User: What is the target, and where does the binder sit?

Model: It is a phage tail assembly protein from Chromobacterium, possibly just one domain of it. The site covers a helix, short neighboring strands and the extended C-terminal tail. Every structure and binding effect described here is computed, not measured.

User: The target sequence is: MAVKEYQLSAPIEAHGETLTVLSLSQPTNRQVQEIGMLPYRVSDDGTPQPLPQWCARYIAKSASIPPSSVDQIALHDFNELCWAMVGFFMKPESKP

The starting binder, a nanobody numbered sequentially along its chain, is: QVQLVESGGGSVQAGGSLRLSCAASGKTSSIFILGWFRQAPGKEREGVAALYPKQGNEYYADSVKGRFTVSLDNAKNTVYLQMNSLKPEDTALYYCAATLKYSRRPFAPEVYSYWGQGTQVTVSA

This is the structural model for those sequences.
Amino acid sequence: MAVKEYQLSAPIEAHGETLTVLSLSQPTNRQVQEIGMLPYRVSDDGTPQPLPQWCARYIAKSASIPPSSVDQIALHDFNELCWAMVGFFMKPESKP
Amino acid sequence: QVQLVESGGGSVQAGGSLRLSCAASGKTSSIFILGWFRQAPGKEREGVAALYPKQGNEYYADSVKGRFTVSLDNAKNTVYLQMNSLKPEDTALYYCAATLKYSRRPFAPEVYSYWGQGTQVTVSA
Repeated sequence: MAVKEYQLSAPIEAHGETLTVLSLSQPTNRQVQEIGMLPYRVSDDGTPQPLPQWCARYIAKSASIPPSSVDQIALHDFNELCWAMVGFFMKPESKP
Repeated sequence: QVQLVESGGGSVQAGGSLRLSCAASGKTSSIFILGWFRQAPGKEREGVAALYPKQGNEYYADSVKGRFTVSLDNAKNTVYLQMNSLKPEDTALYYCAATLKYSRRPFAPEVYSYWGQGTQVTVSA
């Protein structure tokens, strides 16, 4: 179970509560299919690059918050959260 | 350009703990992977732990999983390796390494362009 805690730099409002920490769950295959797009693209050199509009949808599902709450997230937190969404899709090789 | 300086090495009895530090300077915001490697006399350099600063993902060699923890203090541009339950076989020269390029092979030394000078860890039986 891949759950990450993220400390927000500024609080947001979600579900009638003030949140200062997001609990980020790994997206399910069903959620990926519902969104219909991966949260990243791969550049020519193989580097993943976040796609912010899709990352926003993944953040909402991962943290179980409404899209309007994602809009409240400070930009630097949002940037880091986008990268966190990409991180759920990574499986590096264990050998050198 | 990235410069890496390790510290925190030393001698400890088996079962003990040490925390290694790696202070990074230069183009640190461009670092894609930070790695810890070690090399014992007569052996090849091996990957121990890796951290992807942007994604926040941490990976460990099987031999240290559960005993070592890598972490990053962004404010100080310092990566740490907390080593608990140390064993004599952990004795080695420990290196911090960095690359500005993405790779799926964080334990391959050839992935890394920047290396520290190393810090010695010695674990007595």

How does it engage the site?

Model: Binder F32 in CDR1 touches target T47 and W83. CDR2 faces the helix around target W83 and G87, while CDR3 reaches target T47 and P48 and follows the tail from M90 to P96. Each mutant is compared with the parent, the best design so far.

User: What does K54→F do in the binder's CDR2?

Model: It is strongly disfavored by the calculation. The parent's lysine rests against target W83, but the mutant has no reliable pose. A rigid ring may fit poorly where a flexible chain lay.

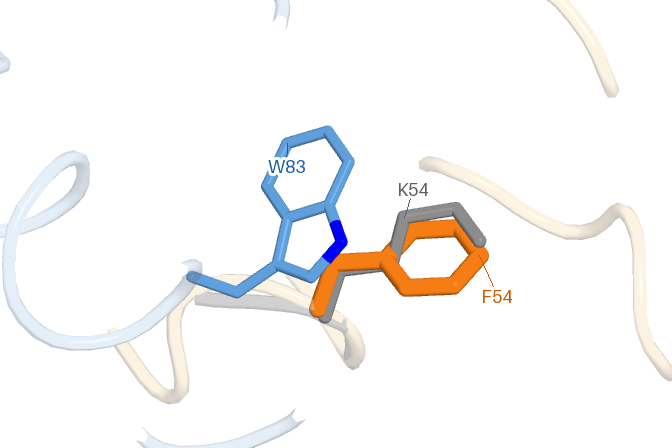
K54→F overlaid on the parent's pose near target W83, with the old side chain gray, the new one orange and target residues blue. Dashes in these pictures mark polar contacts in a single prediction; the text goes by what most predictions agree on, which may be fewer bonds.

User: And K54→W?

Model: Predicted affinity is again far lower, with no trustworthy complex. Both aromatics add bulk and remove a charge, so either change could be responsible. Having target W83 nearby does not guarantee ring stacking.

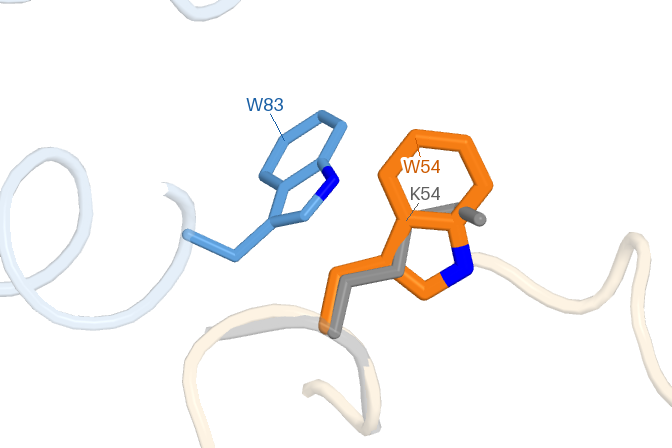
K54→W overlaid on the parent's pose beside target W83.

User: How about Q55→N, Y59→S and P106→L?

Model: The calculation heavily disfavors them and settles on no pose. In the parent, Q55 lies against target W83, G87 and M90, while Y59 and P106 flank target P92. Shorter side chains at 55 and 59 may leave gaps, but the effects cannot be separated.

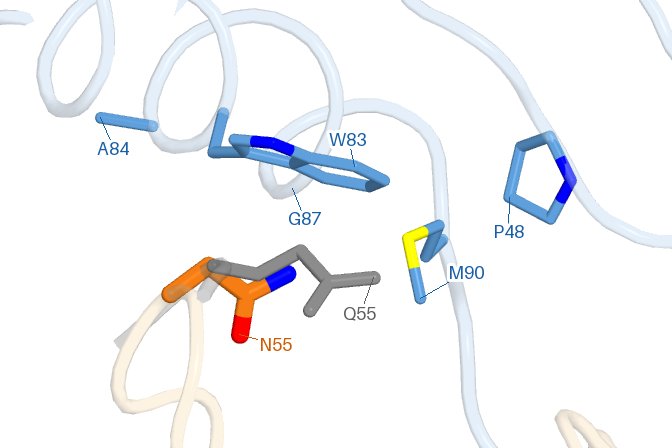
Q55→N with target P48, W83, A84, G87 and M90.

User: What happens with K54→E, R105→L and P106→G?

Model: Predicted affinity falls sharply, and the placement is uncertain. The mutant reverses the charge beside target W83, removes R105's salt bridge to target E93, and trades the proline against target P92 for flexible glycine. Any of these could contribute.

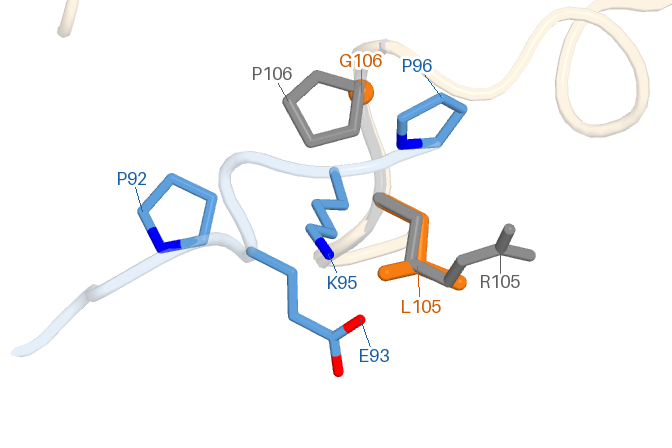
R105→L and P106→G overlaid on the parent's pose, with target P92, E93, K95 and P96.

User: And R104→G, R105→T and F107→T, all in CDR3?

Model: This mutant is strongly disfavored by the calculation, with no dependable pose. The parent's arginines hydrogen-bond to the target backbone at K91 and P96, and F107 touches target S94. Small residues probably cannot supply the same reach along the tail.

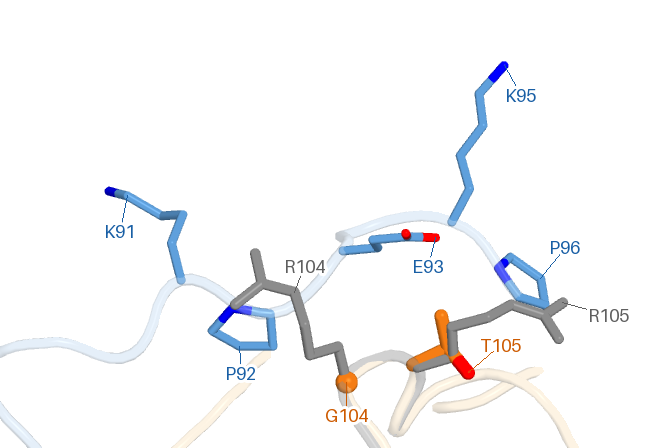
R104→G and R105→T overlaid on the parent's pose, with target K91, P92, E93, K95 and P96.

User: What about R104→E alone?

Model: Predicted affinity is lower. The backbone hydrogen bond with target E93 survives, but the bond to target K91's backbone goes, as does binder R105's packing on E93. Glutamate cannot donate a side-chain hydrogen bond as arginine does, and E93 may repel it.

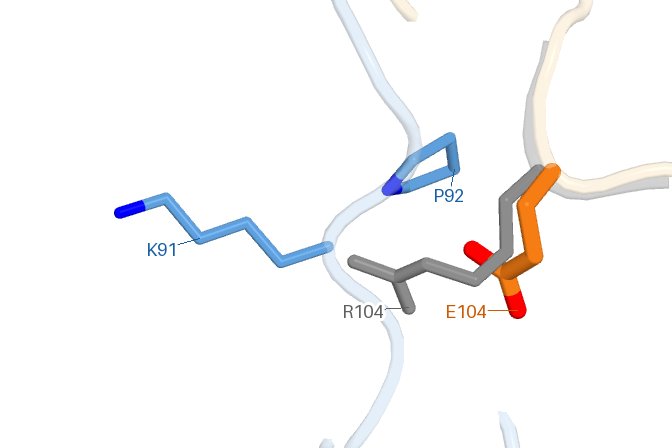
R104→E beside target K91 and P92.

User: How do F32→Y, K54→E and P109→N fare?

Model: They are disfavored by a wide margin, and the calculation finds no convincing complex. A hydroxyl joins the ring that met target T47 and W83, an acid arrives beside W83, and a proline that only grazed target P96 disappears. Which matters most is unclear.

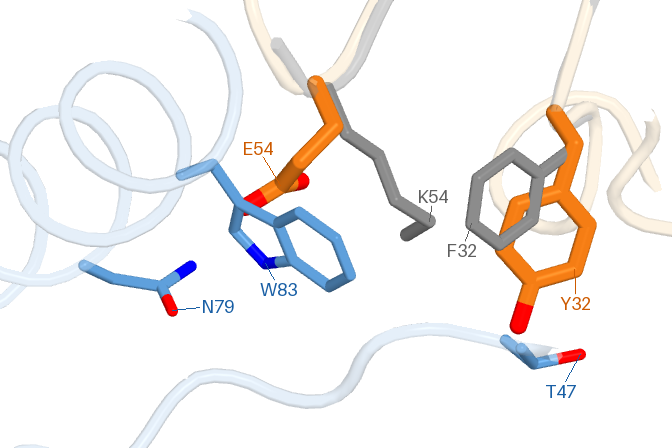
F32→Y and K54→E overlaid on the parent's pose, with target T47, N79 and W83.

User: And N57→Q, R104→L and F107→Y?

Model: The calculation disfavors this combination. Q57 loses asparagine's hydrogen bond to target K4 but bonds to the backbone at G87 and M90. L104 loses the bond to target K91, while Y107 extends its contact from target S94 to K95 and P96. Binder Y52 and Q55 leave target M90, and binder Y59 leaves P92, losses that may outweigh the gains.

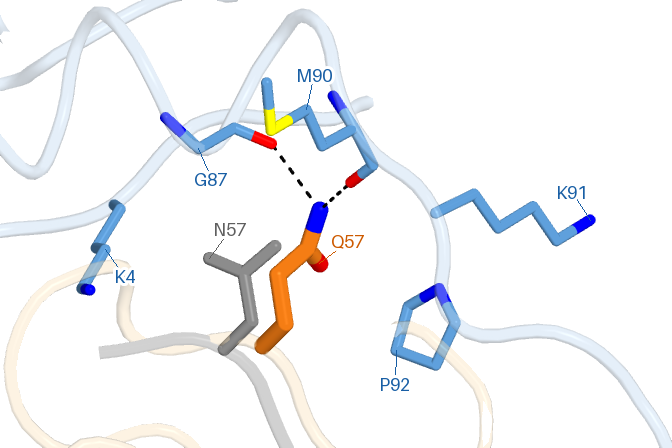
N57→Q with target K4, G87, M90, K91 and P92.

User: What does R105→Y do?

Model: Predicted affinity is higher, and this mutant becomes the parent. Tyrosine gives up the salt bridge to target E93 and the hydrogen bond to P96, lying instead across E93, K95 and P96. Binder Y59 gains contact with target E93 and a bond to the S94 backbone, though some packing on target M90 and S94 is lost elsewhere. A broad ring seems to suit this stretch better than an exposed ion pair.

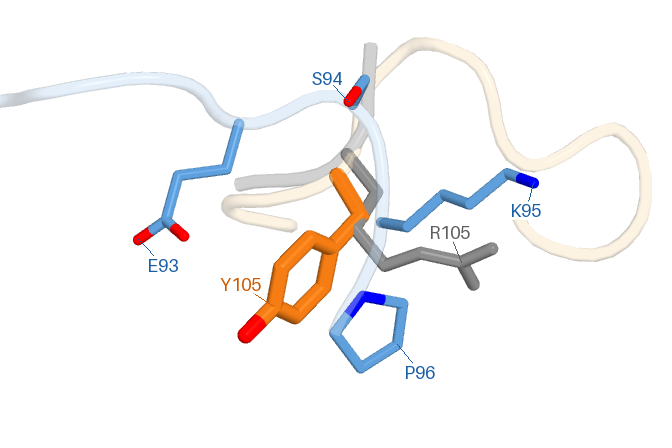
R105→Y with target E93, S94, K95 and P96.

User: From there, what about N57→A, Y102→H and Y105→F?

Model: Predicted affinity drops steeply, leaving no reliable pose. Alanine cannot make N57's side-chain bond to target G87, histidine offers less nonpolar surface to target T47, P48 and M90, and phenylalanine removes the hydroxyl beside the tail. None is tested alone here.

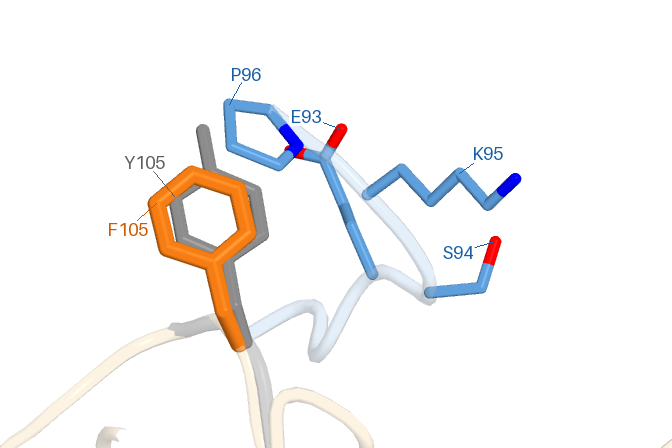
Y105→F overlaid on the parent's pose, with target E93, S94, K95 and P96.

User: And Y59→L, Y102→M and Y105→Q?

Model: These are strongly disfavored by the calculation, which cannot place the binder with confidence. Three rings vanish together: Y59 from target P92 through S94, Y102 from T47, P48 and M90, and Y105 from the tail's end. Losing so much flat packing surface is a plausible cause.

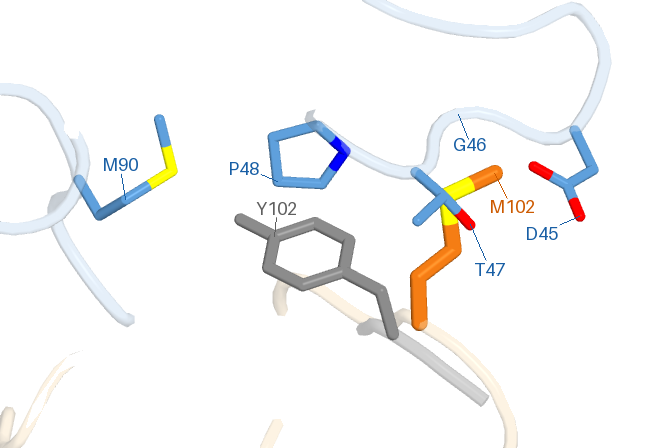
Y102→M overlaid on the parent's pose, with target D45, G46, T47, P48 and M90.

User: How does P106→Y do?

Model: It is disfavored by the calculation. Proline touched only target P92, whereas tyrosine also covers E93 and S94, and backbone hydrogen bonds form from binder 106 to E93 and 107 to S94. However, binder N57 loses its hold on target G87, and Y59 leaves E93. The gain along the tail appears to come at CDR2's expense.

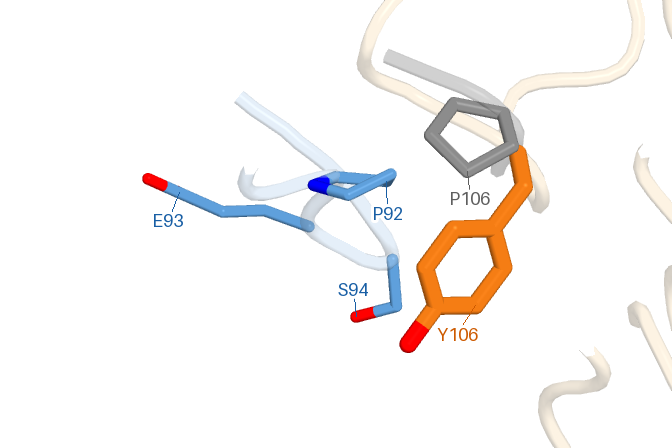
P106→Y with target P92, E93 and S94.

User: What about Y59→R, Y105→E and P106→V?

Model: Predicted affinity is much lower, and no clear pose emerges. Two tyrosines lining the tail become charged residues, including an acid near target E93, and the proline against target P92 goes. Lost packing and repulsion are both possible explanations.

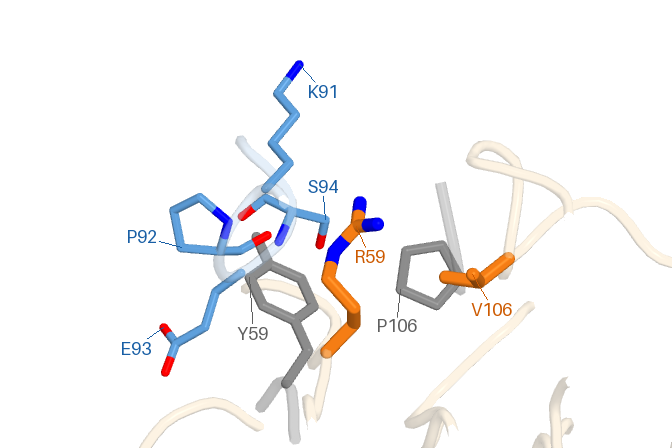
Y59→R and P106→V with target K91, P92, E93 and S94.

User: And N57→Y?

Model: The calculation strongly disfavors it. The parent's asparagine touches target G87 and bonds to its backbone. The mutant's pose is too uncertain to show why tyrosine does poorly with these neighbors.

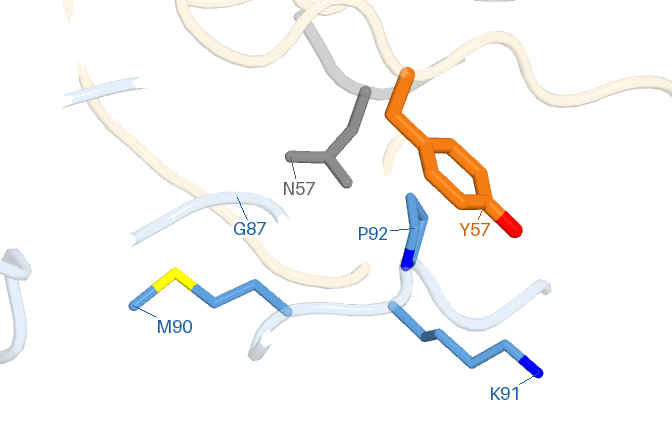
N57→Y with target G87, M90, K91 and P92.

User: What about Q55→F, N57→Y and V111→T together?

Model: This mutant is favored by the calculation, and all three replacements pass into the new parent. Q55 touched target W83 and G87; F55 adds V86 and M90, and its backbone bonds to target K4. Y57 spans target G87 and P92 and bonds to the M90 backbone. Position 111, in CDR3, has no lasting target contact either way. Since N57→Y alone is disfavored, it evidently needs a partner, most plausibly F55 on the helix's nonpolar face, though T111 cannot be excluded.

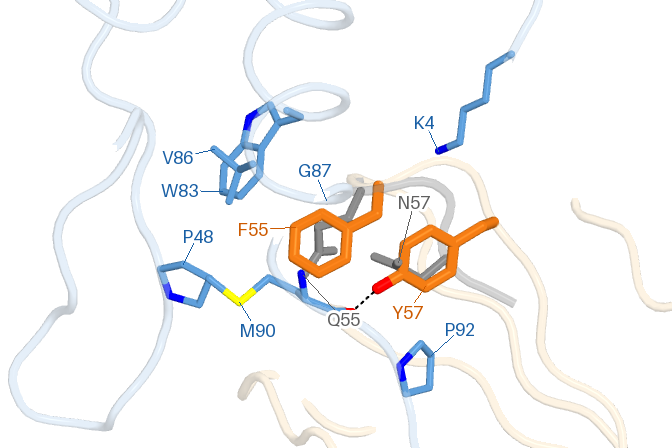
Q55→F and N57→Y with target K4, P48, W83, V86, G87, M90 and P92.

User: What does P106→Y do in this parent?

Model: Predicted affinity rises, so it is carried forward. Y106 extends proline's contact with target P92 to E93 and S94 and forms backbone hydrogen bonds with both. Binder F107 also bonds to S94, and binder K101 reaches target D45, although Y59 withdraws from E93 and S94. Unlike proline, tyrosine has a backbone NH available for strand-like pairing. This time position 57 keeps its contacts, suggesting that the altered CDR2 accommodates the replacement.

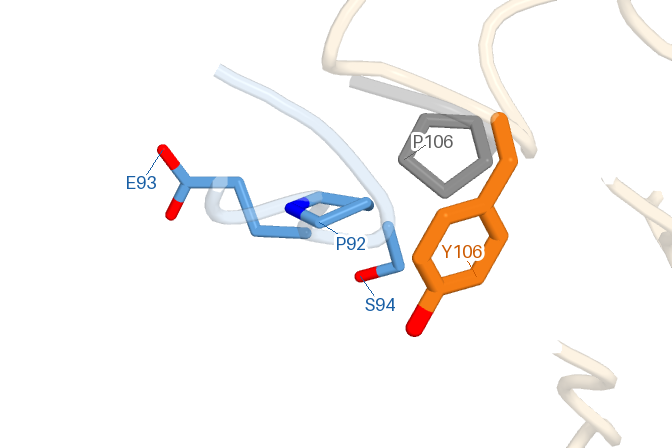
P106→Y among target P92, E93 and S94.

User: And K54→R, Y105→H and S113→D?

Model: Predicted affinity is far lower. R54 still touches target W83, and position 113 in CDR3 still has no steady contact. H105 keeps target E93 and P96 but swaps packing on K95 for a bond to its backbone. Binder F107 loses its bond to target S94 while Y106 gains one. These modest shifts do not explain so large a drop.

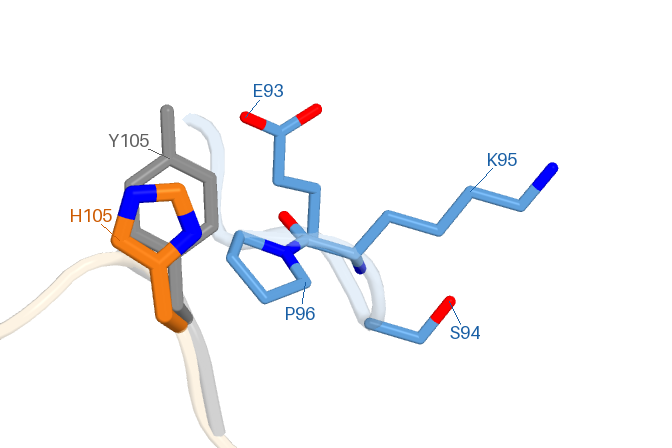
Y105→H with target E93, S94, K95 and P96.

User: What does F55→N do?

Model: It is heavily disfavored by the calculation, with no credible pose. A small polar amide replaces the ring covering target W83, V86, G87 and M90. This single replacement supports the inference that nonpolar packing here anchors the parent.

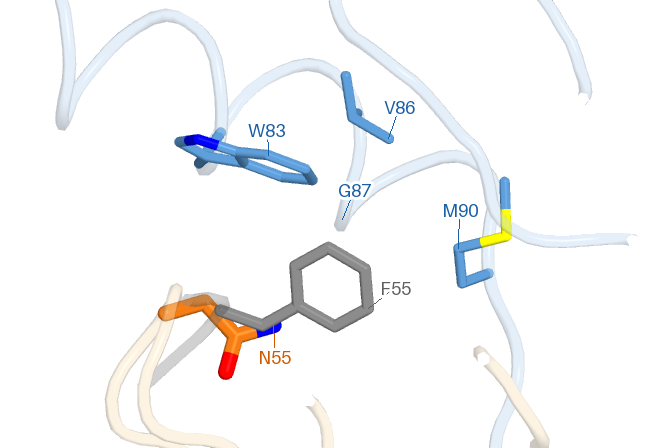
F55→N overlaid on the parent's pose, with target W83, V86, G87 and M90.

User: And F55→W, L100→H and Y106→K?

Model: Predicted affinity falls a long way. W55 bonds to target W83's backbone but loses V86 and K4. H100, in CDR3, lacks leucine's faint contact with target T47. K106 bonds to the target backbone at E93 and K95 but gives up tyrosine's packing. Binder Y57 and Y59 gain tail contacts, while R104 loses its salt bridge and backbone bond to target E93. A looser CDR3 grip may contribute, but no replacement is isolated.

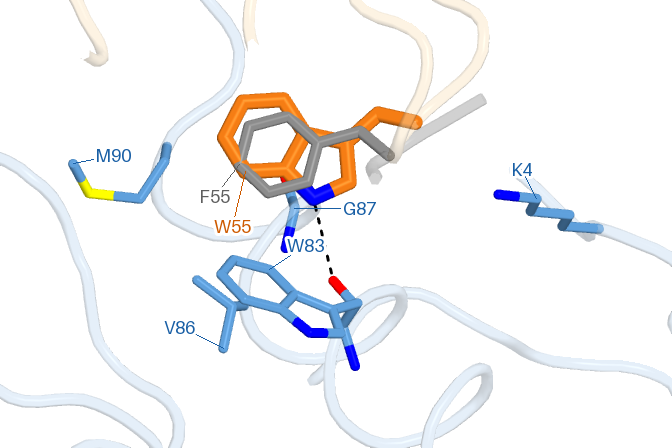
F55→W with target K4, W83, V86, G87 and M90.

User: Which design is best overall?

Model: The one carrying Q55→F, N57→Y, R105→Y, P106→Y and V111→T. Its modelled interface is confident, and its predicted affinity is far higher than the starting binder's.

Its sequence is: QVQLVESGGGSVQAGGSLRLSCAASGKTSSIFILGWFRQAPGKEREGVAALYPKFGYEYYADSVKGRFTVSLDNAKNTVYLQMNSLKPEDTALYYCAATLKYSRYYFAPETYSYWGQGTQVTVSA

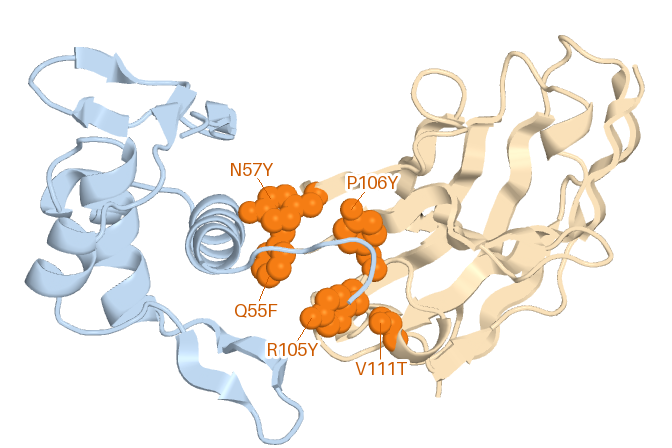
The final complex, with the target pale blue, the binder pale orange and side chains that differ from the start as orange spheres.

User: So what does this target want from a binder?

Model: The predictions favor aromatic cover on the helix and strand-like pairing with the tail. In the binder, that means phenylalanine at 55 against target W83, V86, G87 and M90, accompanied by tyrosine at 57. Tyrosines at 105 and 106 cover target P92 through P96, while the backbones of 104, 106 and 107 pair with E93 and S94. Arginine suits 104, beside target E93, and lysine suits 54, beside W83. Binder F32 and Y102 hold target T47 and P48, and Y59 meets P92, though these three are only ever replaced alongside others.

The predictions disfavor aromatics at 54, asparagine at 55, glutamate at 104, and stripping several large side chains from the interface at once. Context matters too: tyrosines at 57 and 106 are favored only in designs that also carry F55 and T111, so a replacement disfavored in one parent can be worth revisiting in another.